The starting design is a 119-residue nanobody that rests all three of its binding loops against its target, an enamine/imine deaminase.

The target sequence: MTDIQRLHTNARMSQIVIANGIVHLAGQVPDSDFKSITEQTENILARIDALLAEAGVDKTRLISANIWLTDAKHFAELNAAWEAWVPAGHAPTRACVQSGLMRPGIDVEIAVTALAKG

The starting binder: ELQLVESGGGLVQAGGSLTVSCAASGFPFILYRMGWSRQAPGKERELVAAISILGRTDYADTVKGRFTISRDNAKNTLYLQMNSLKPEDTAMYYCAKQDYFEIGKYDYWGQGTQVTVSG

Co-folded model of the target and the binder:
């Protein structure tokens, strides 16, 4: 029987859900409206690092990533920051798509899953 | 339990300096943008400084150039260095934690530390 663990939960969502050996992170956005895509992405990735660590794992255990960009022109800048962060040989599956996001001034959102500790 | 405990307030002469600090516990400090707000008697609470998880800072115009916010993530401590203090800086200073779910909102505040600037 597998329990569901939830961390950082409010009435709408949890930031972390662990179930069936998988860590699920909610979509992360920057903690401020940084102007550059590099800064927004780096802020998001630092949030992801901290959440993975709280779940007892790190980015070498990533399984999947979904990335939303408000404009496809941001793709190259996003990829540069992403590739600098991803550990060699440990890239997750990835979908990166153009979509509106829920706040003005936020241009990047990233959601990941990772394999939980055994 | 979540706690934000401010300290370092006091009486200081105009033109002087003071550092206030905030010890945070009961939550993963490094996940949160943090800030300092102040409230003078009869006034609304005003956010005067904020610092993101990677160290980027923002300041209200009324304190820019005089105040410096910083964080020590290893010690779960937030700081506000206040220089060139003016009587209008007199207020209760509160440590604030960002709402993780809503950018621009703060959802927890400490009990505050009084800063009084005379003369």
């Amino acid at each position: 029987m597998t329990d569901i663990q939830r961390l950082h939960t409010n009435a709408r969502m949890s930031q972390i859900v662990i179930a069936n050996g998988i860590v699920h992170l909610a979509g992360q956005v920057p903690d401020s409206d940084f102007k550059s895509i590099t800064e927004q992405t780096e802020n998001i990735l630092a949030r992801i690092d901290a959440l993975l660590a709280e779940a007892g794992v790190d980015k070498t255990r990533l399984i999947s990533a979904n990335i939303w960009l408000t404009d496809a022109k941001h793709f190259a800048e996003l990829n540069a920051a992403w590739e600098a962060w991803v550990p060699a040989g440990h890239a997750p599956t990835r979908a990166c798509v153009q979509s509106g996001l829920m706040r003005p001034g936020i241009d990047v959102e990233i959601a990941v899953t990772a394999l939980a500790k055994g | 339990e979540l706690q934000l405990v401010e300290s370092g307030g006091g009486l200081v002469q105009a033109g002087g300096s003071l550092t206030v600090s905030c010890a945070a516990s009961g939550f993963p400090f490094i996940l949160y943008r943090m800030g300092w707000s102040r409230q003078a008697p009869g006034k609304e609470r005003e956010l005067v400084a904020a610092i993101s998880i990677l160290g980027r800072t923002d300041y209200a115009d009324t304190v820019k150039g005089r105040f410096t916010i910083s964080r020590d993530n290893a010690k779960n401590t937030l700081y506000l260095q206040m220089n060139s203090l003016k009587p209008e800086d007199t207020a209760m200073y509160y440590c604030a934690k960002q709402d993780y779910f809503e950018i621009g909102k703060y959802d927890y505040w400490g009990q505050g530390t009084q800063v009084t600037v005379s003369g």

All structures and binding outcomes here are computed, and none has been checked by experiment. Residues are numbered sequentially along each chain, without an antibody numbering scheme.

The binder's Leu31, in the CDR1 loop, and Ile53 and Leu54, in CDR2, lie along a target helix bearing Ala46, Arg47, Ala50 and Leu51. The binder's Arg33 (CDR1) and Gln98 (CDR3) meet a target loop at Asp31. Further along CDR3, Tyr100 and Phe101 settle around the target's Gln15.

The first round puts glutamate in place of Arg56, proline in place of Asp58 and valine in place of Ile103. In CDR2, Arg56 touches the target's Phe34 and pairs with its Glu39, while Asp58 grazes its Ser32. In CDR3, Ile103 rests on the target's Val29, Arg103 and Ile106. What happens to predicted binding is that it goes down, so the start remains the running best. Glu56 pairs with the target's Lys35, and Val103 keeps Arg103 but leaves Val29 and Ile106. Lost hydrophobic contact may matter, though no single replacement can be blamed.

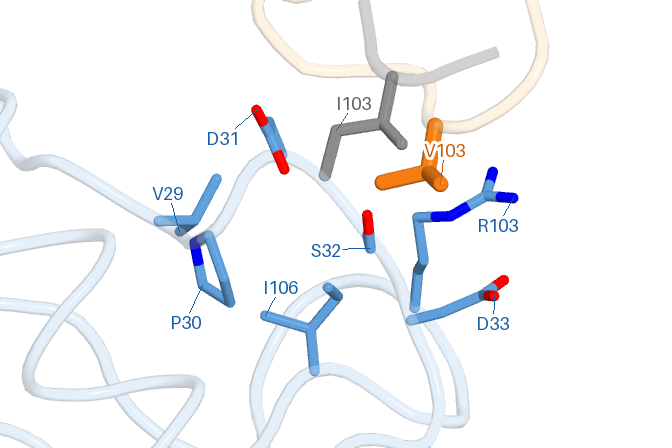
Valine (orange) in place of Ile103 (gray), with target residues in blue, including Val29, Ser32, Arg103 and Ile106. Here and below, any dashes link polar atoms that lie close in one sampled model; some don't hold up in repeat predictions, and the text doesn't count them.

Next comes tyrosine in place of Ile53, which leans on the target's Ala46 and Arg47 and makes a backbone hydrogen bond to its Asp31. With this replacement, the predicted affinity for the target falls. No reliable bound arrangement emerges, so crowding by the larger ring is only a guess.

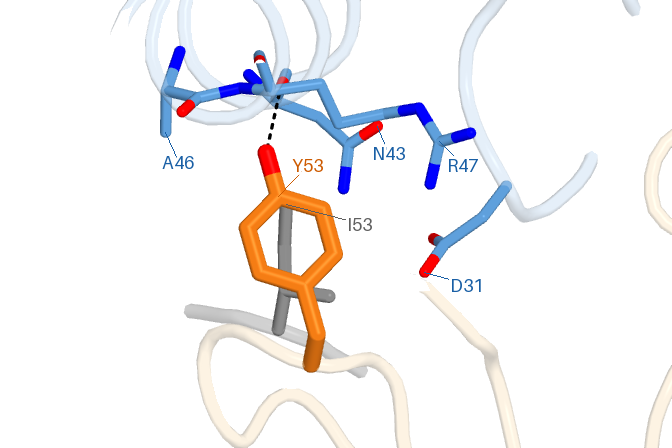
Tyrosine in place of Ile53, with the target's Asp31, Asn43, Ala46 and Arg47.

Round three tries threonine in place of Asp58, which only brushes the target's Ser32. With threonine there, the binder is predicted to outbind the running best, and the replacement is carried forward. Thr58 has no lasting contact, but the binder shifts, and its Arg33 gains a hydrogen bond to the target's Ser32 and a salt bridge to its Asp33. Removing a negative charge near this acidic loop may help indirectly.

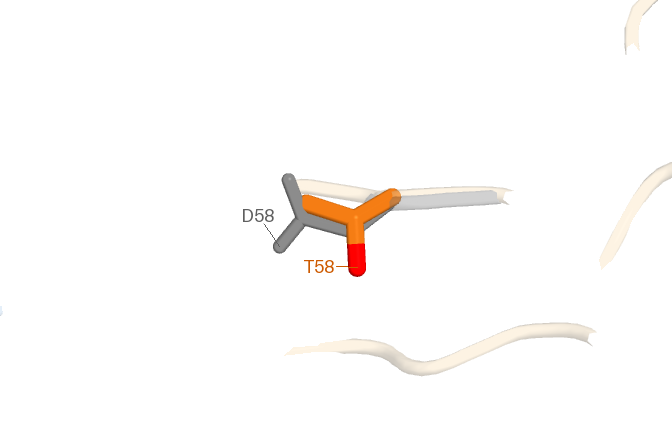
Threonine in place of Asp58, with no target residue close enough to be drawn.

Round four puts serine in place of Arg56, which now forms a salt bridge with the target's Asp33. The way I read the prediction, this is a loss for binding. Ser56 finds no steady partner, the binder moves, and its Arg33 and Ser52 also let go of Asp33. A long, positive side chain probably helps hold that loop.

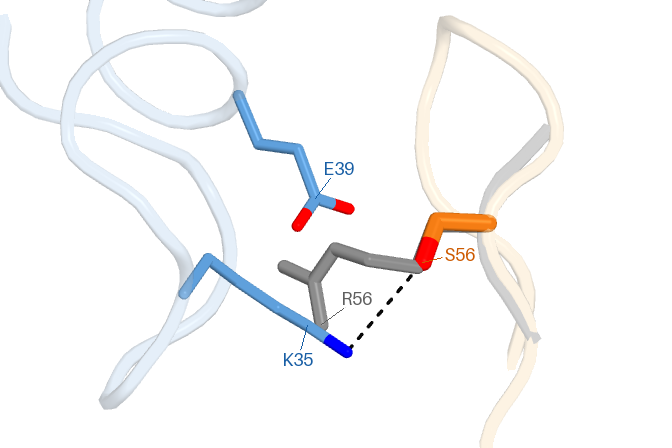
Serine in place of Arg56, with the target's Lys35 and Glu39.

Then comes serine in place of the binder's Arg33, which pairs with the target's Asp31 and Asp33 and hydrogen-bonds to Ser32 between them. In its presence, modelled binding appears greatly diminished. The binder cannot be placed with confidence, plausibly because a short, neutral side chain cannot bridge two carboxylates as arginine does.

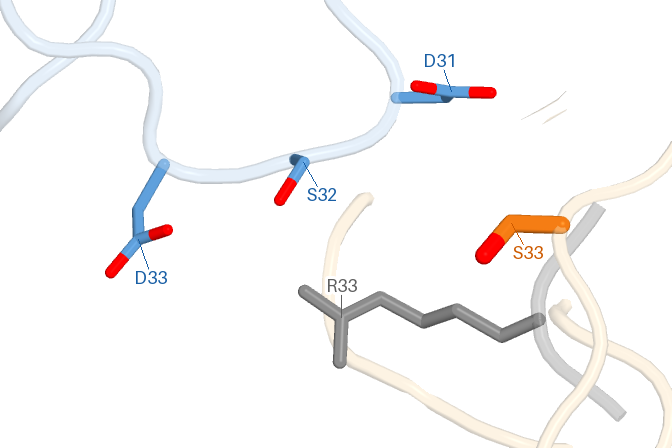
Serine in place of Arg33, with the target's Asp31, Ser32 and Asp33.

Round six tries valine in place of Leu31, which sits against Ala46 and Arg47 on the target helix. The calculations indicate that this strongly disfavors complex formation. They give no trustworthy structure, but valine is shorter and branches nearer the backbone, so it may fail to reach the helix.

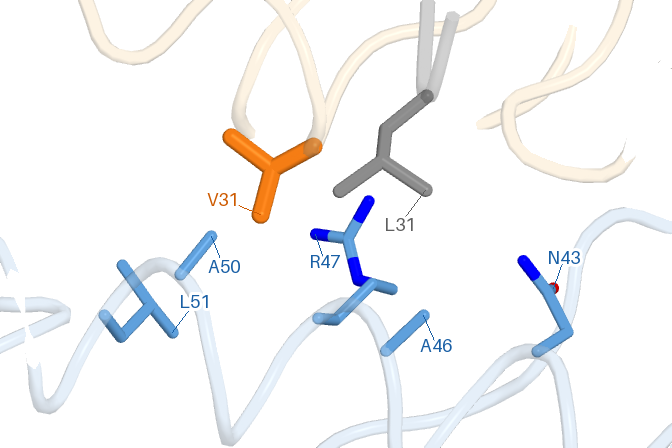
Valine in place of Leu31, with the target's Ala46, Arg47, Ala50 and Leu51.

Over in CDR3, arginine goes in place of Tyr100, which lies against the target's His8 and Gln15 and hydrogen-bonds to the histidine. What happens to computed binding is that it drops. Arg100 keeps both neighbors and adds a salt bridge to the target's Glu54, but the binder shifts and its Arg33 and Ser52 lose the target's Asp33. The new charge pair apparently does not cover those losses.

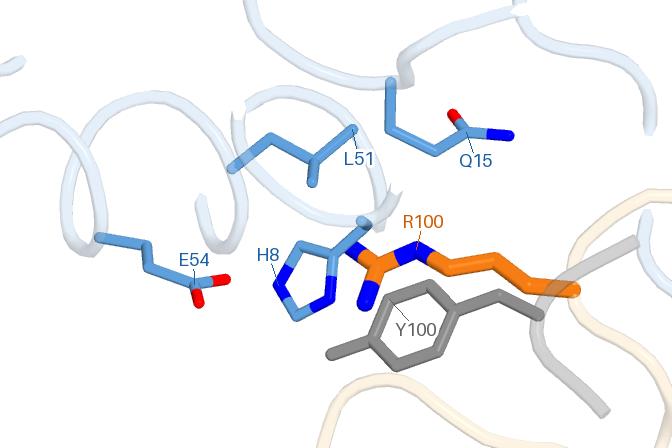
Arginine in place of Tyr100, with the target's His8, Gln15, Leu51 and Glu54.

Round eight puts histidine in place of Phe101, whose ring spreads over the target's His8, Thr9, Asn10, Met13 and Gln15. With histidine, the predicted affinity falls sharply. His101 hydrogen-bonds to Gln15 and the backbone of His8, but gives up Thr9 and Met13 as the binder moves. This patch seems to value broad nonpolar coverage above added hydrogen bonds.

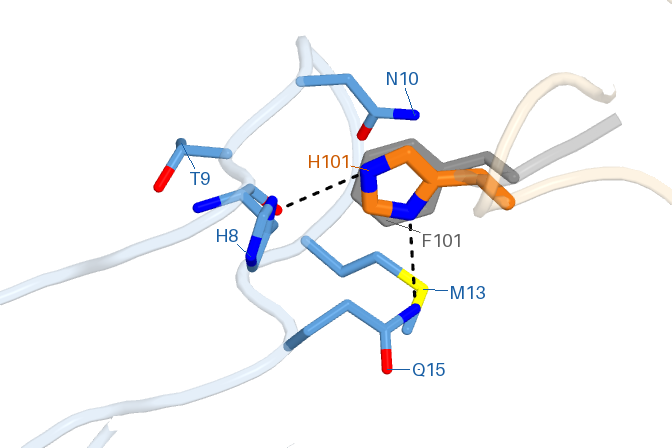
Histidine in place of Phe101, with the target's His8, Thr9, Asn10, Met13 and Gln15.

Round nine combines threonine in place of Ser52, arginine in place of Ile53 and tyrosine in place of Gln98. All face the target's acidic loop: Ser52 and the Ile53 backbone hydrogen-bond to its Asp33, Ile53 touches its Asp31 and Phe34, and Gln98 skims Asp31. With these in place, the binder is expected to underperform the running best by a wide margin. Its position becomes uncertain. Three larger side chains may overfill the space, but their effects cannot be separated.

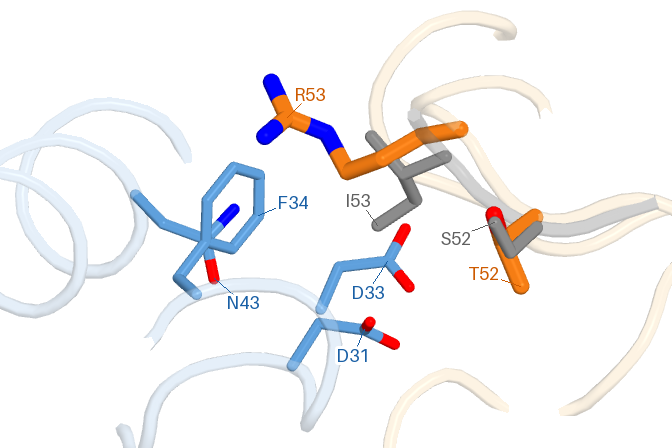
Arginine in place of Ile53 and threonine in place of Ser52, with the target's Asp31, Asp33, Phe34 and Asn43.

Round ten brings phenylalanine in place of Ile53, serine in place of Arg56 and leucine in place of Tyr100. The first two positions hold the target's acidic loop, and the third covers its His8 and Gln15. As I see it, the set is a large predicted loss for binding. Phe53 reaches the target helix and Leu100 makes a backbone hydrogen bond to Gln15, but Ser56 hardly engages and the binder's Arg33 loses both salt bridges. Weaker charge pairing could contribute, since Ser56 was also unfavorable alone.

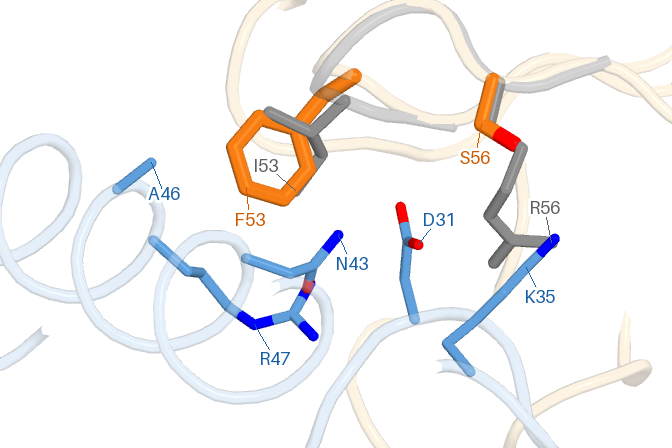
Phenylalanine in place of Ile53 and serine in place of Arg56, with the target's Asp31, Lys35, Ala46 and Arg47.

Next is histidine in place of Leu31, the binder's contact with the target's Ala46 and Arg47. In its presence, predicted binding appears much weaker, and no dependable pose emerges. Taken with valine, this suggests that the helix needs both the reach and the nonpolar character of leucine.

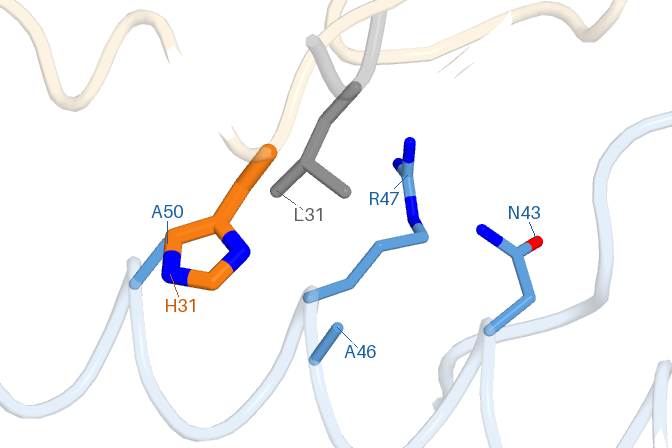
Histidine in place of Leu31, with the target's Asn43, Ala46, Arg47 and Ala50.

Round twelve tries serine in place of Ile103, which in the running best only grazes the target's Asp31 and Ser32. The calculations indicate that serine heavily disfavors the complex, and they leave its geometry unresolved. Such faint contacts do not explain so large an effect, though isoleucine might help shape CDR3.

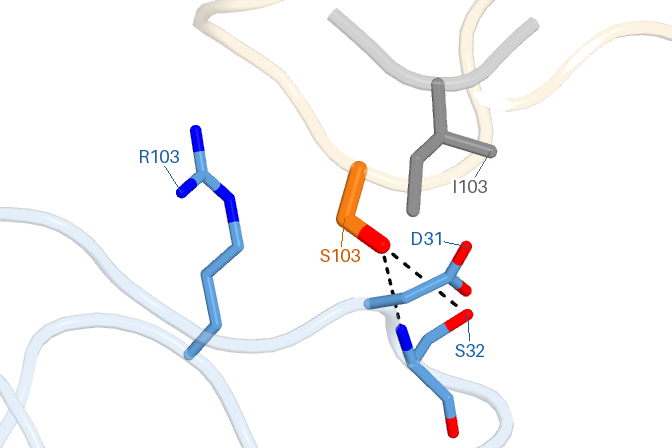
Serine in place of Ile103, with the target's Asp31, Ser32 and Arg103.

Back in CDR2, phenylalanine goes in place of Leu54, which rests on the target's Asp33 and Phe34 and makes a backbone hydrogen bond to the aspartate. What happens to predicted binding is that it goes down steeply. There is no convincing placement to inspect, but a rigid ring may be too bulky this close to the target loop.

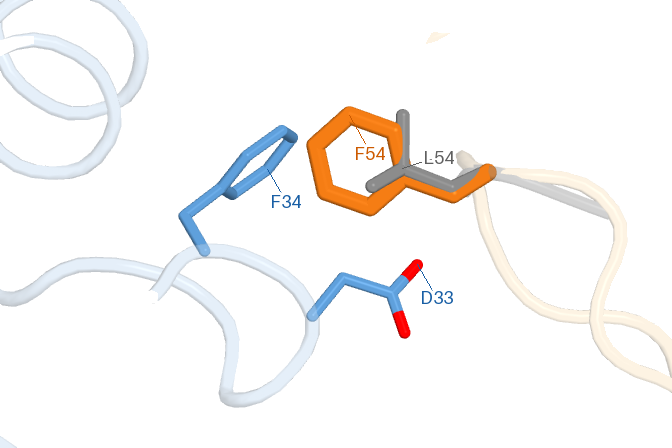
Phenylalanine in place of Leu54, with the target's Asp33 and Phe34.

Round fourteen puts leucine in place of Ile103, again changing that light touch on the target's Asp31 and Ser32. With this isomer, the computed affinity falls a long way. Leu103 settles against Asp31, while the binder's Ile53 and Leu54 lose their backbone hydrogen bonds to the target's Asp33. Since serine also fared poorly, the particular shape of isoleucine may matter more than hydrophobicity alone.

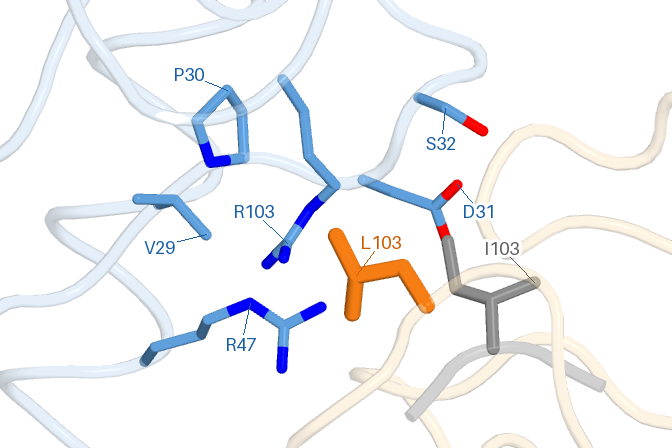
Leucine in place of Ile103, with the target's Val29, Asp31, Ser32 and Arg103.

Round fifteen combines threonine in place of Pro28, leucine in place of Tyr100 and glutamate in place of Gly104. Pro28, in CDR1, touches the target's Ala50, Tyr100 covers its His8 and Gln15, and Gly104, in CDR3, has no regular partner. With these in place, the binder is predicted to outbind the running best, and all three are carried forward.

In the shifted complex, Thr28 hydrogen-bonds to the target's Glu54, Leu100 keeps both neighbors and makes a backbone hydrogen bond to Gln15, and Glu104 forms a salt bridge with the target's Arg103. New polar links on two loops may explain the gain, but no replacement earns individual credit, and Leu100 has also appeared in a losing set.

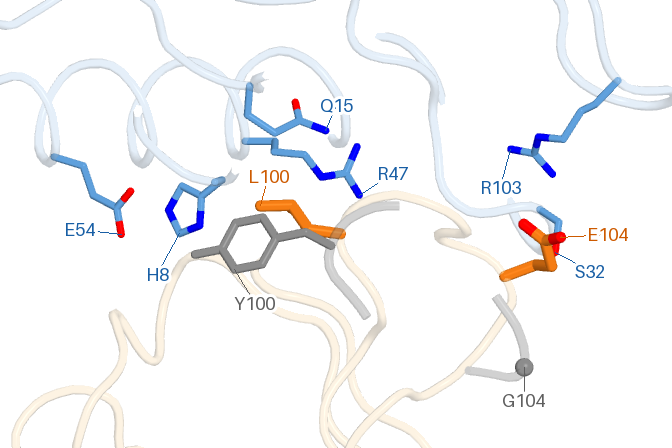
Leucine in place of Tyr100 and glutamate in place of Gly104, with the target's His8, Gln15, Ser32 and Arg103.

Round sixteen puts serine in place of Leu100, tyrosine in place of Phe101 and tyrosine in place of Glu104. The first two cover the target patch around His8 and Gln15, while Glu104 meets the target's Ser32 and Arg103. To my eye, the prediction is a loss for binding. Ser100 scarcely reaches Gln15, Tyr101 covers less of the patch, and Tyr104 touches Arg103 without a salt bridge. Both tyrosines hydrogen-bond to the target backbone, which seemingly fails to repay the lost packing and charge.

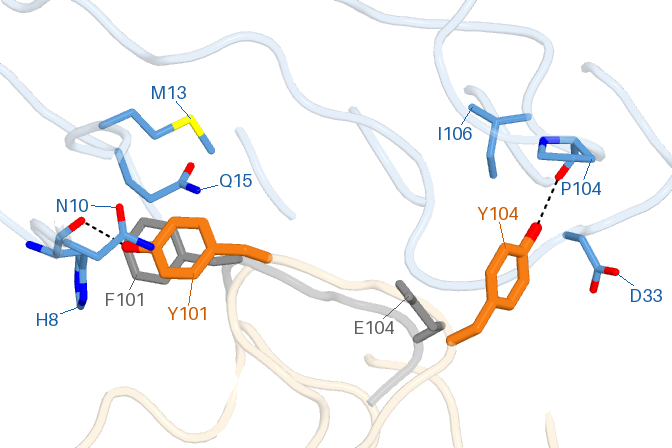
Tyrosines in place of Phe101 and Glu104, with the target's His8, Asn10, Met13, Asp33 and Pro104.

Next come valine in place of Thr58, isoleucine in place of Leu100 and valine in place of Phe101. Thr58 now touches the target's Asp33, and the other two share its His8 and Gln15 patch. In their presence, modelled binding appears diminished. Val58 and Ile100 preserve the old contacts, but Val101 retains only the target's Asn10 and Met13. The missing ring is the likeliest cause, though it is not tested alone here.

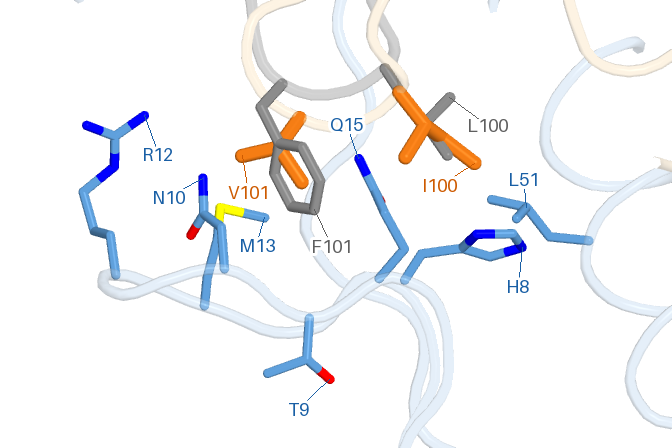
Valine in place of Phe101 and isoleucine in place of Leu100, with the target's His8, Asn10, Met13 and Gln15.

Round eighteen tries aspartate in place of Thr58, restoring the starting residue where threonine leans on the target's Asp33. The calculations indicate that this favors complex formation, and it becomes the running best. Asp58 merely brushes the target's Ser32, while the binder's Ser52 and Ile53 gain hydrogen bonds to the target's Asp31 and a few other contacts lapse. The preference is the reverse of round three, so it probably depends on the surrounding sequence and pose. Direct contacts do not explain it.

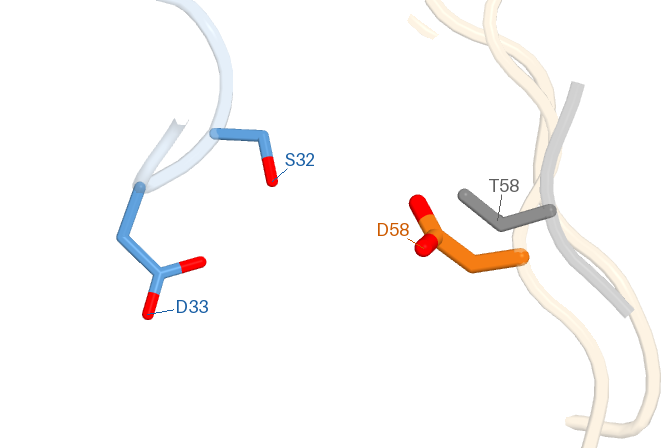
Aspartate in place of Thr58, with the target's Ser32 and Asp33.

Round nineteen brings alanine in place of Ile30, phenylalanine in place of Ile53 and glutamate in place of Gln98. Ile30, in CDR1, touches the target's Ala50, Ile53 lies along the same helix, and both Ile53 and Gln98 hydrogen-bond to the target's Asp31. With these replacements, the expected affinity falls sharply. Ala30 loses contact, Phe53 stays on the helix without its backbone hydrogen bond, and Glu98 sets a negative charge beside Asp31. Repulsion and lost packing may both contribute.

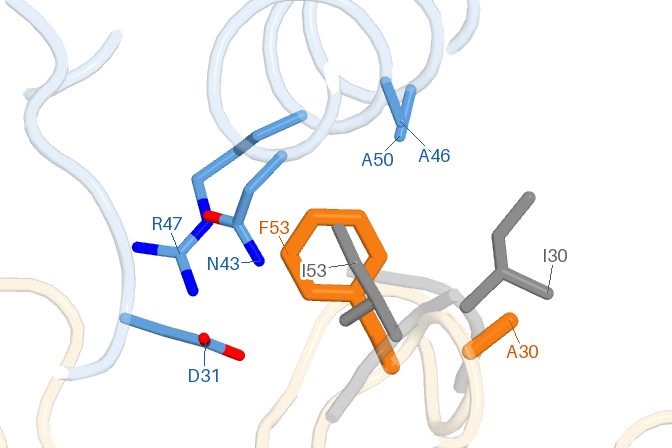
Phenylalanine in place of Ile53 and alanine in place of Ile30, with the target's Asp31, Ala46, Arg47 and Ala50.

The best design overall comes from round eighteen: ELQLVESGGGLVQAGGSLTVSCAASGFTFILYRMGWSRQAPGKERELVAAISILGRTDYADTVKGRFTISRDNAKNTLYLQMNSLKPEDTAMYYCAKQDLFEIEKYDYWGQGTQVTVSG

It differs from the start by threonine in place of Pro28, leucine in place of Tyr100 and glutamate in place of Gly104. Its interface is modelled with confidence, and its predicted binding is far better than that of the start.

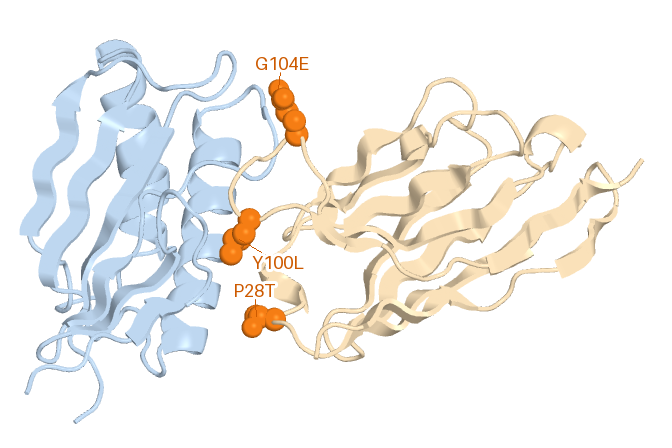
The final complex, with the target in pale blue, the binder in pale orange and side chains that differ from the start as orange spheres.

For this target, the predictions favor closely fitted nonpolar side chains with polar partners around them. The binder's Ile30, Leu31, Ile53 and Leu54 supply aliphatic contacts along the target helix. Phe101 spreads a nonpolar ring over the target's His8 and Met13 patch, with Leu100 beside it, and Ile103 fits against the target's Arg103 and Ile106. The target's acidic loop is best met by arginines at binder positions 33 and 56 and by neutral hydrogen bonders at 52 and 98. Thr28 and Glu104, favored as a set with Leu100, offer a hydroxyl to the target's Glu54 and a negative charge to its Arg103, while the binder's Glu102 pairs with the target's Arg12. The choice at binder position 58 depends on context.

On the binder, the predictions argue against aromatic rings at 53 or 54, shorter or more polar side chains at 31 or 101, trading either arginine for serine, and probably an acid at 98. Even a conservative replacement deserves caution at Leu31 and Ile103, where exact shape appears to count.